The target is a bacterial protein of the YwbE family. Its binding site spans strands and adjoining loops, rich in lysine and arginine, with a few acidic and hydrophobic side chains among them. The binder is a nanobody, numbered sequentially along its chain rather than by an antibody scheme. Every structure and binding outcome here comes from computation, not experiment.

Target sequence: MAGEYRNELRPGMRVAIVRKQDQRSGTLTVGTIDRLLTSKPYHSRGIKVRLEDGKVGRVRQIDPGAEG

Starting nanobody: QVQLQESGGGLVQAGGSLRLSCAASGNISSIIDMGWYRQAPGKERELVASIADDGSTSYADSVKGRFTISRDNAKNTVYLQMNSLKPEDTAVYYCAALTSELAEADDGGDDGYYYWGQGTQVTVSS

Backbone model:
């Protein structure tokens, strides 16, 4: 699963996250990473990040659906 | 374990300025990020500005060039200087703080990522 390792991620990357409110539906939220919130090198549920619009969740995909 | 006290909201004409303050108390040594969110009626709470423990800042695109976040470490207080205010900036502004414990938690409640202040109303009239 993409996003489990902190060293895969940095501010400015486009990602899809699962927000806490969407964990049951599996709905993904796409955005650009503003900040990594967790400091440990590995999280099995995905690294927790904040997007530039302030939404928070765990990374599921890196560069999802990129067409450019 | 962290308490946040906001001040500085109010009514202002478009083009005007306000300065919001947020004083943190309690277990403040574990705070790794502080900032401001805002929520207009019928909308989701959105990030306005934040400042991390290393001094790095983030701003929403809609406020860049108009708002400035700053921190006074001696007073454990962050400020949001809001210039060139527009009616679209009307919202309740919430101070937010993230601790290392909350950041690392596997799960939290609906607010599980941040401690929140009570909110302060900013109203910008045309």
């Amino acid at each position: 699963m993409a996003g489990e390792y902190r060293n895969e991620l940095r501010p400015g990357m486009r990602v899809a996250i699962v927000r806490k409110q969407d964990q049951r539906s599996g709905t993904l939220t796409v955005g650009t990473i503003d900040r990594l919130l967790t400091s440990k090198p590995y999280h099995s549920r995905g690294i927790k990040v904040r997007l530039e619009d302030g939404k928070v969740g765990r990374v599921r995909q890196i560069d999802p659906g990129a067409e450019g | 374990q962290v308490q946040l006290q906001e001040s500085g909201g109010g009514l202002v004409q478009a083009g005007g300025s306000l300065r919001l303050s947020c004083a943190a108390s309690g277990n403040i040594s574990s705070i790794i990020d502080m900032g401001w969110y805002r929520q207009a009626p019928g909308k989701e709470r959105e990030l306005v500005a934040s400042i991390a423990d290393d001094g790095s800042t983030s701003y929403a695109d809609s406020v860049k060039g108009r708002f400035t976040i700053s921190r006074d470490n001696a007073k454990n207080t962050v400020y949001l200087q809001m210039n060139s205010l527009k009616p679209e900036d009307t919202a309740v502004y919430y101070c937010a703080a993230l601790t290392s414990e909350l950041a690392e938690a596997d799960d939290g409640g609906d607010d599980g990522y941040y401690y929140w202040g009570q909110g302060t109303q900013v109203t910008v009239s045309s």

Each step edits the working design, the best so far, and is compared with it. Edited residues belong to the binder, and the partners named for them belong to the target.

## Step 1: I32L, E104K, D106G

In CDR1, I32 hydrogen-bonds through its backbone to R35. In CDR3, E104 lies against T38 and S39 and hydrogen-bonds to S39 and H43, while D106 grazes H43, R45 and R58.

Predicted affinity declines. The variant cannot be placed reliably, but trading acids for lysine and glycine plausibly suits this basic surface poorly.

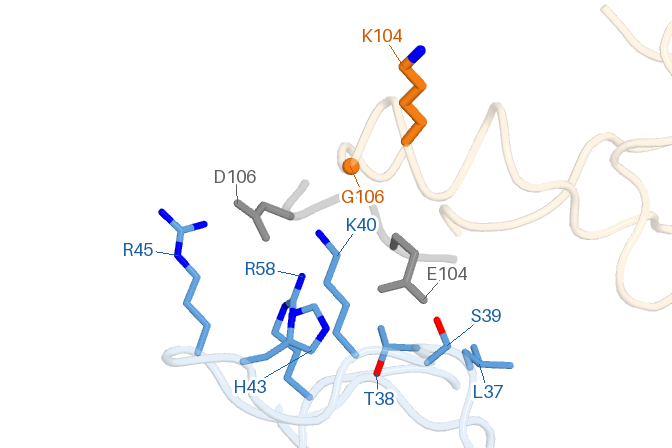
E104K and D106G laid onto the earlier pose near target S39, H43 and R45, with old side chains gray, new ones orange and target residues blue. In every panel, a dashed line is a polar contact in that particular model; the discussion ignores those that don't recur across predictions.

## Step 2: D33A, E104G

D33 in CDR1 forms salt bridges with R35 and R50, and E104 holds the loop around S39.

Adding these edits should make binding much weaker. No dependable pose emerges. Both remove a carboxylate with specific partners, so either could be responsible.

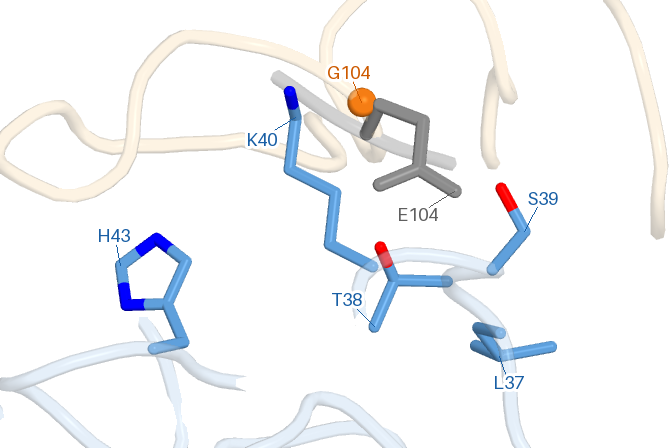
E104G beside target T38, S39 and H43.

## Step 3: G109P

G109 in CDR3 only brushes K20.

Following G109P, the modelled complex shows improved binding, and the edit joins the working design. The proline has no stable target contact at this stage. It may help by restricting a long, flexible loop.

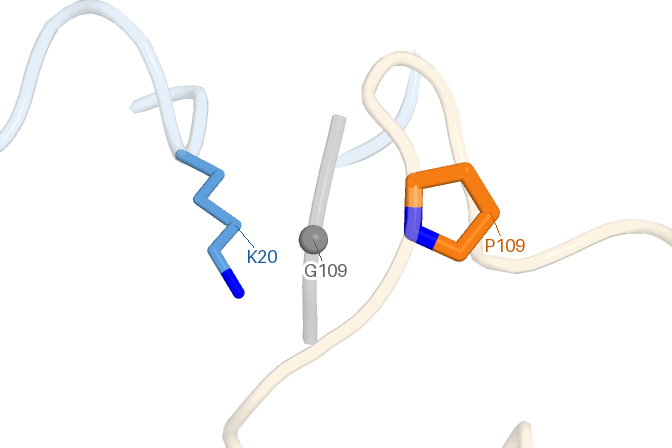
G109P near target K20.

## Step 4: S56D, Y114M

S56 in CDR2 has no lasting partner, while Y114 in CDR3 hydrogen-bonds to R50.

Predicted affinity falls below the working design's, and the pose is uncertain. Methionine lacks the tyrosine hydroxyl, a possible cause, though S56D may also contribute.

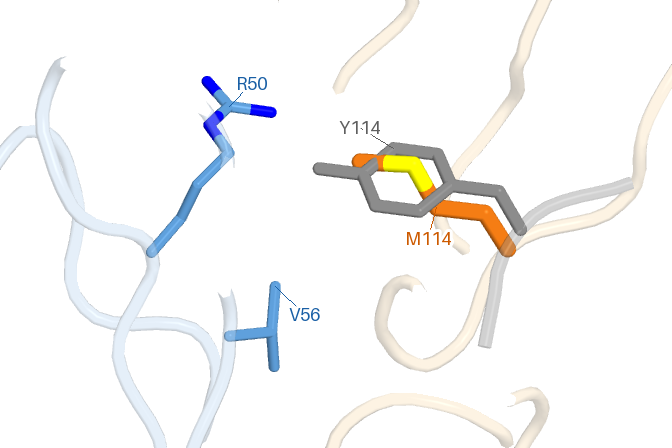
Y114M near target R50 and V56.

## Step 5: A52W, S56G, L102R

A52 in CDR2 just reaches R35, S56 makes no regular contact, and L102 in CDR3 sits lightly by K48.

Together these edits should make binding much tighter, and all are kept. W52 rests against R35, L37 and R50, G56 grazes R35, and R102's backbone hydrogen-bonds to K48. The salt bridge to target R35 passes from binder D33 to binder D54, and binder S58 gains a hydrogen bond to target R50. A broad indole suits a patch of leucine and arginines, making W52 an attractive explanation, though its share is not isolated.

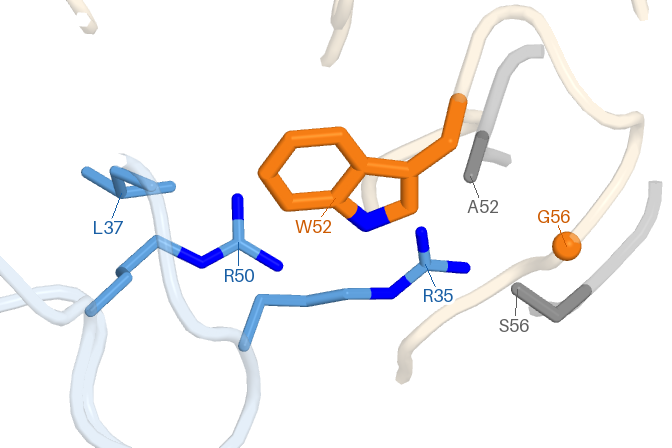
A52W and S56G with target R35, L37 and R50.

## Step 6: D33W

D33 now makes its salt bridge with R50 alone.

Following D33W, the complex is predicted to bind far less well, and it has no trustworthy pose. Tryptophan removes the charge pairing and may also crowd the site.

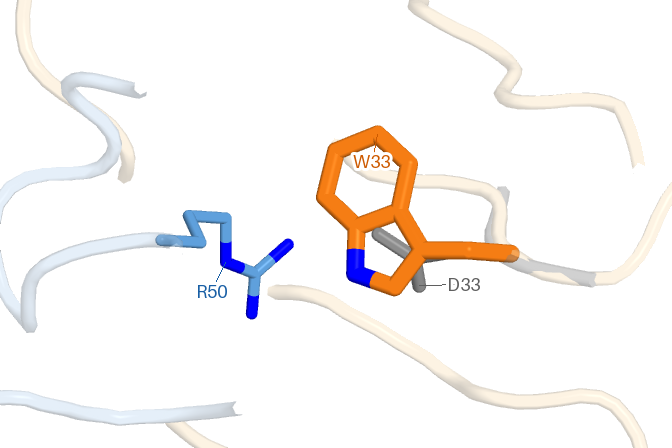
D33W laid onto the earlier pose beside target R50.

## Step 7: G108I, G112E

These CDR3 glycines make only glancing contact, G108 with K20 and G112 with V56.

Computed affinity declines. I108 still only skims K20, E112 finds no stable partner, and binder A105 loses its backbone hydrogen bond to target R58. The loop may need glycine's conformational freedom at one or both positions.

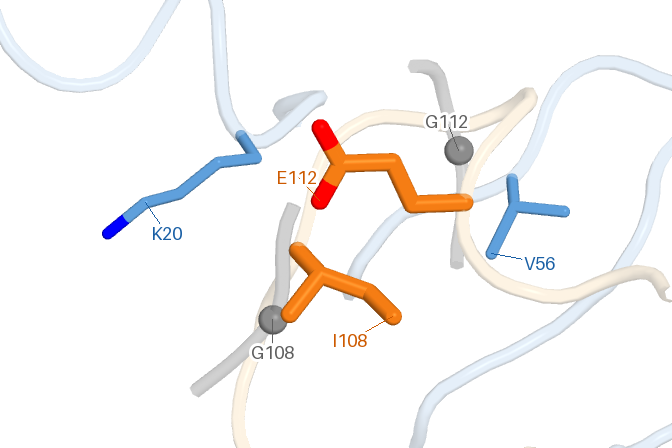
G108I and G112E near target K20 and V56.

## Step 8: S58Y, A103P, E104A

S58 in CDR2 hydrogen-bonds to D34 and R50. A103 in CDR3 touches L37 and bonds through its backbone to K48, while E104 engages T38 and S39.

These edits should weaken binding greatly. With no reliable pose, each is suspect: tyrosine adds bulk, proline removes a backbone NH, and alanine removes the carboxylate.

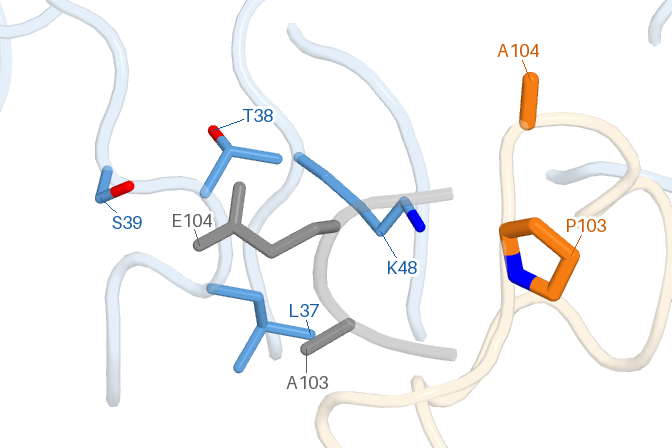
E104A and A103P laid onto the earlier pose near target L37, S39 and K48.

## Step 9: S58T, Y113D

S58 bonds to D34 and R50, and Y113 in CDR3 leans on K20, K48 and V56.

The edited complex shows improved predicted binding and becomes the working design. T58 keeps the D34 bond, gives up R50 and fits against D34 and E52, while D113 forms a salt bridge with K20. Binder W52 gains contact and a hydrogen bond with target D34, although binder L47 and A105 lose backbone bonds. Threonine's extra methyl and aspartate's charge could both contribute.

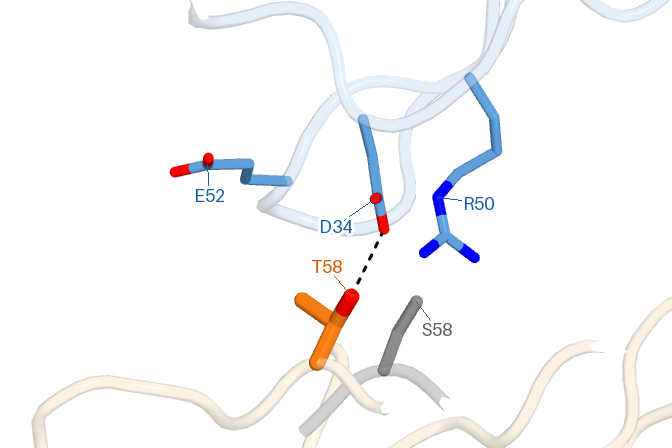
S58T with target D34, R50 and E52.

## Step 10: D33V, G112E

D33 pairs with R50, and G112 brushes K48 and V56.

Predicted affinity drops. Neither new side chain holds a target contact, and binder W52 and T58 part from target D34 and E52 respectively. Gains in CDR3 apparently do not offset these losses and the missing salt bridge.

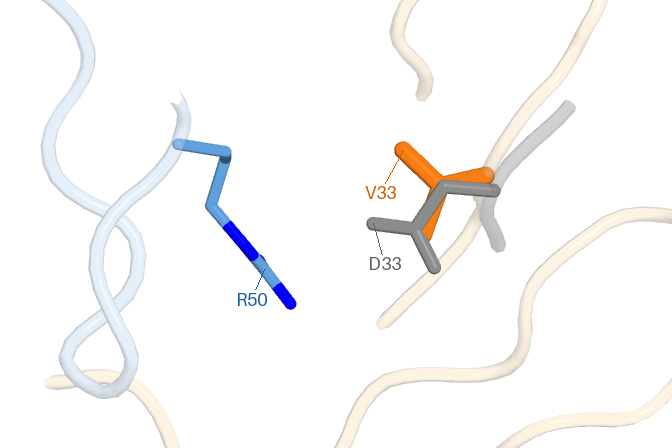
D33V near target R50.

## Step 11: I28V, R102L, G112E

I28 in CDR1 has no consistent partner, R102's backbone bonds to K48, and G112 lies loosely by K48 and V56.

Adding these edits should make binding much weaker. V28 remains uninvolved, L102 keeps the K48 bond, and E112's backbone bonds to K20. Binder D107 gains bonds to target R45 and K48, but binder W52 and T58 again lose target D34 and E52. The contacts do not explain the size of the drop.

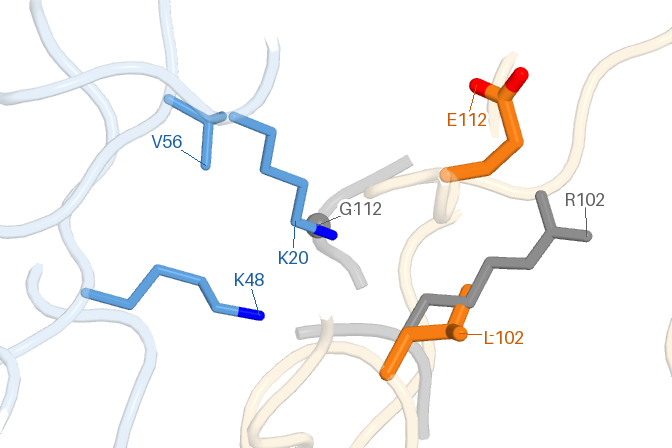
R102L and G112E with target K20, K48 and V56.

## Step 12: L98I, G108N

L98 in CDR3 rests on L37, and G108 grazes K20.

Following these edits, modelled binding is severely impaired. I98 still meets L37 and N108 presses against K20, but binder R102 and A105 lose their backbone bonds to target K48, and binder Y114 loses its bond to target R50. This suggests that CDR3 shifts out of position.

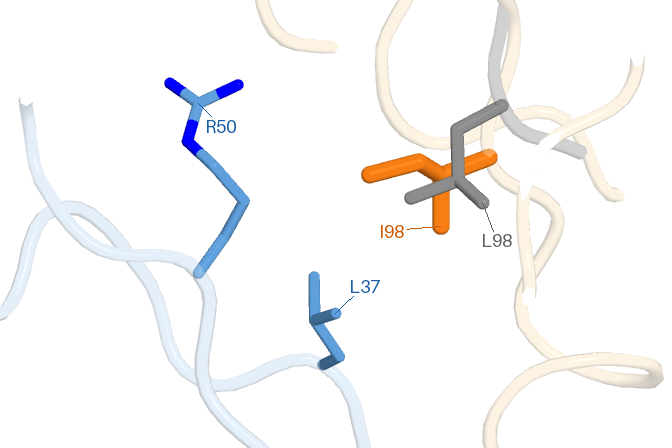
L98I beside target L37 and R50.

## Step 13: D33V, A105S

D33 supplies the R50 salt bridge, and A105 in CDR3 bonds through its backbone to K48.

Affinity is predicted to decline. S105 preserves the backbone bond, but V33 only grazes R50, and binder Y114 trades that arginine for target G54 and V56. The looser hold on R50 is the likelier cause.

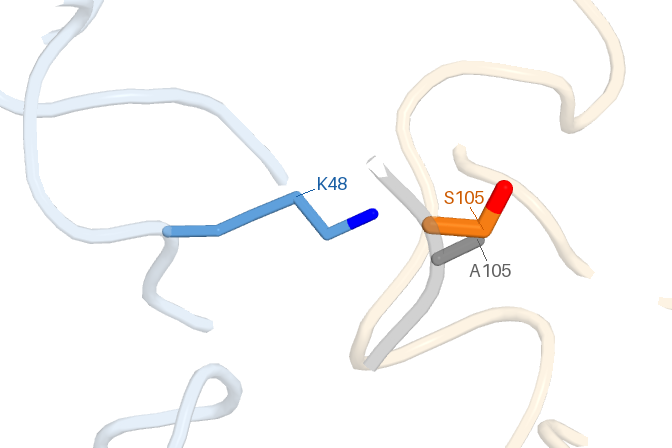
A105S beside target K48.

## Step 14: G112E

G112, in faint contact with K48 and V56, is changed alone.

Adding G112E should make binding weaker. E112 merely brushes K20. Other CDR3 residues gain contacts, yet binder W52 and T58 lose target D34 and E52, as in steps 10 and 11. A side chain here may displace the binder while bringing no salt bridge of its own.

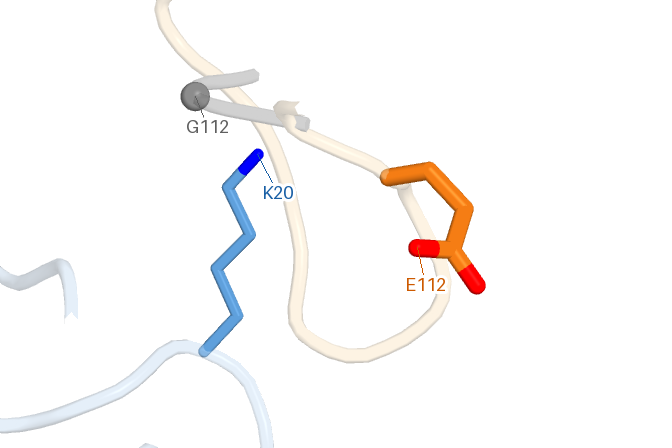
G112E near target K20, with the old binder laid onto the new pose.

## Step 15: D33V

D33, the salt-bridge partner of R50, is changed alone.

Following D33V, the complex shows impaired predicted binding. V33 scarcely reaches R50, and binder W52 loses target D34, though binder Y114 gains target G54 and V56. Since even a compact replacement costs something, the charge itself probably matters.

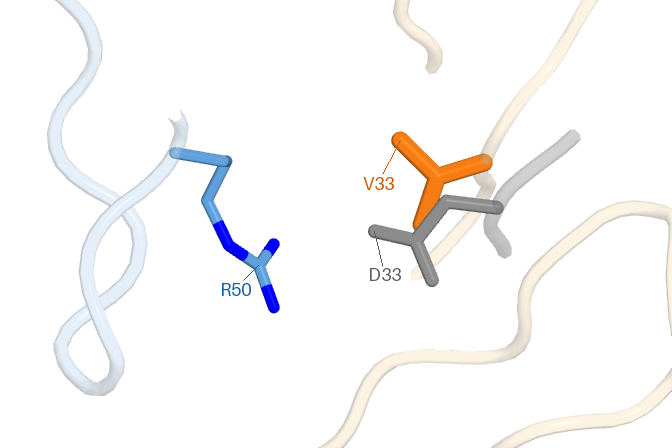
D33V beside target R50.

## Step 16: I28V, L98I

I28 makes no persistent contact, and L98 lies against L37.

Computed affinity falls. V28 likewise has no partner, and I98 now only grazes L37, while binder G108 gains a backbone bond to target K20. Isoleucine's branching may fit less well, but it keeps that contact in step 12 and is never tested alone.

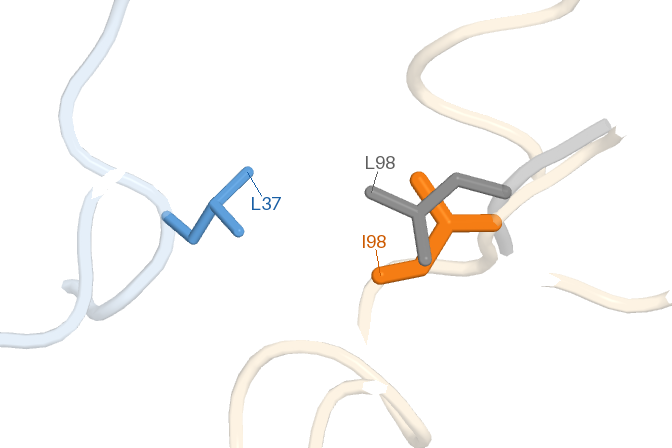
L98I beside target L37.

## What the predictions favor

The best design comes from step 9 and carries A52W, S56G, S58T, L102R, G109P and Y113D. Its modelled interface is confident, and it is predicted to bind far better than the starting nanobody.

Final nanobody: QVQLQESGGGLVQAGGSLRLSCAASGNISSIIDMGWYRQAPGKERELVASIWDDGGTTYADSVKGRFTISRDNAKNTVYLQMNSLKPEDTAVYYCAALTSERAEADDGPDDGDYYWGQGTQVTVSS

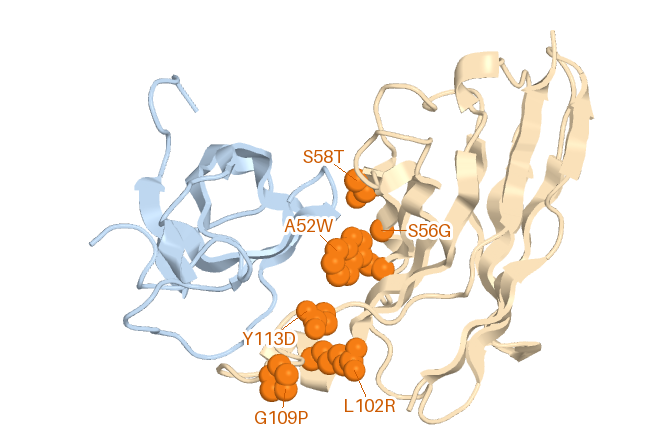
The final complex, with the target pale blue, the binder pale orange and side chains that differ from the start as orange spheres.

The predictions favor acids placed directly against the target's basic residues. Binder D33 pairs with target R50, the best-supported requirement, and binder D54 with target R35. In CDR3, D106, D107, D111 and D113 together engage target K20, R45, K48 and R58, while binder E104 hydrogen-bonds to target S39.

Around target L37, the favored binder has a large aromatic at 52, leucine at 98 and alanine at 103. A small hydroxyl side chain at binder 58 meets target D34, and binder S50 and Y114 hydrogen-bond to target R50. Framework Y37 and L47 cover target G54.

CDR3 shape also appears to matter, with proline at 109, glycines at 108 and 112, and the backbone of 102, 103 and 105 bonded to target K48. The models argue against hydrophobic replacements for binder D33 and against glutamate at 112, despite the basic surface. Replacing binder E104, L98 or G108 also looks unfavorable, though those edits are only seen in combination.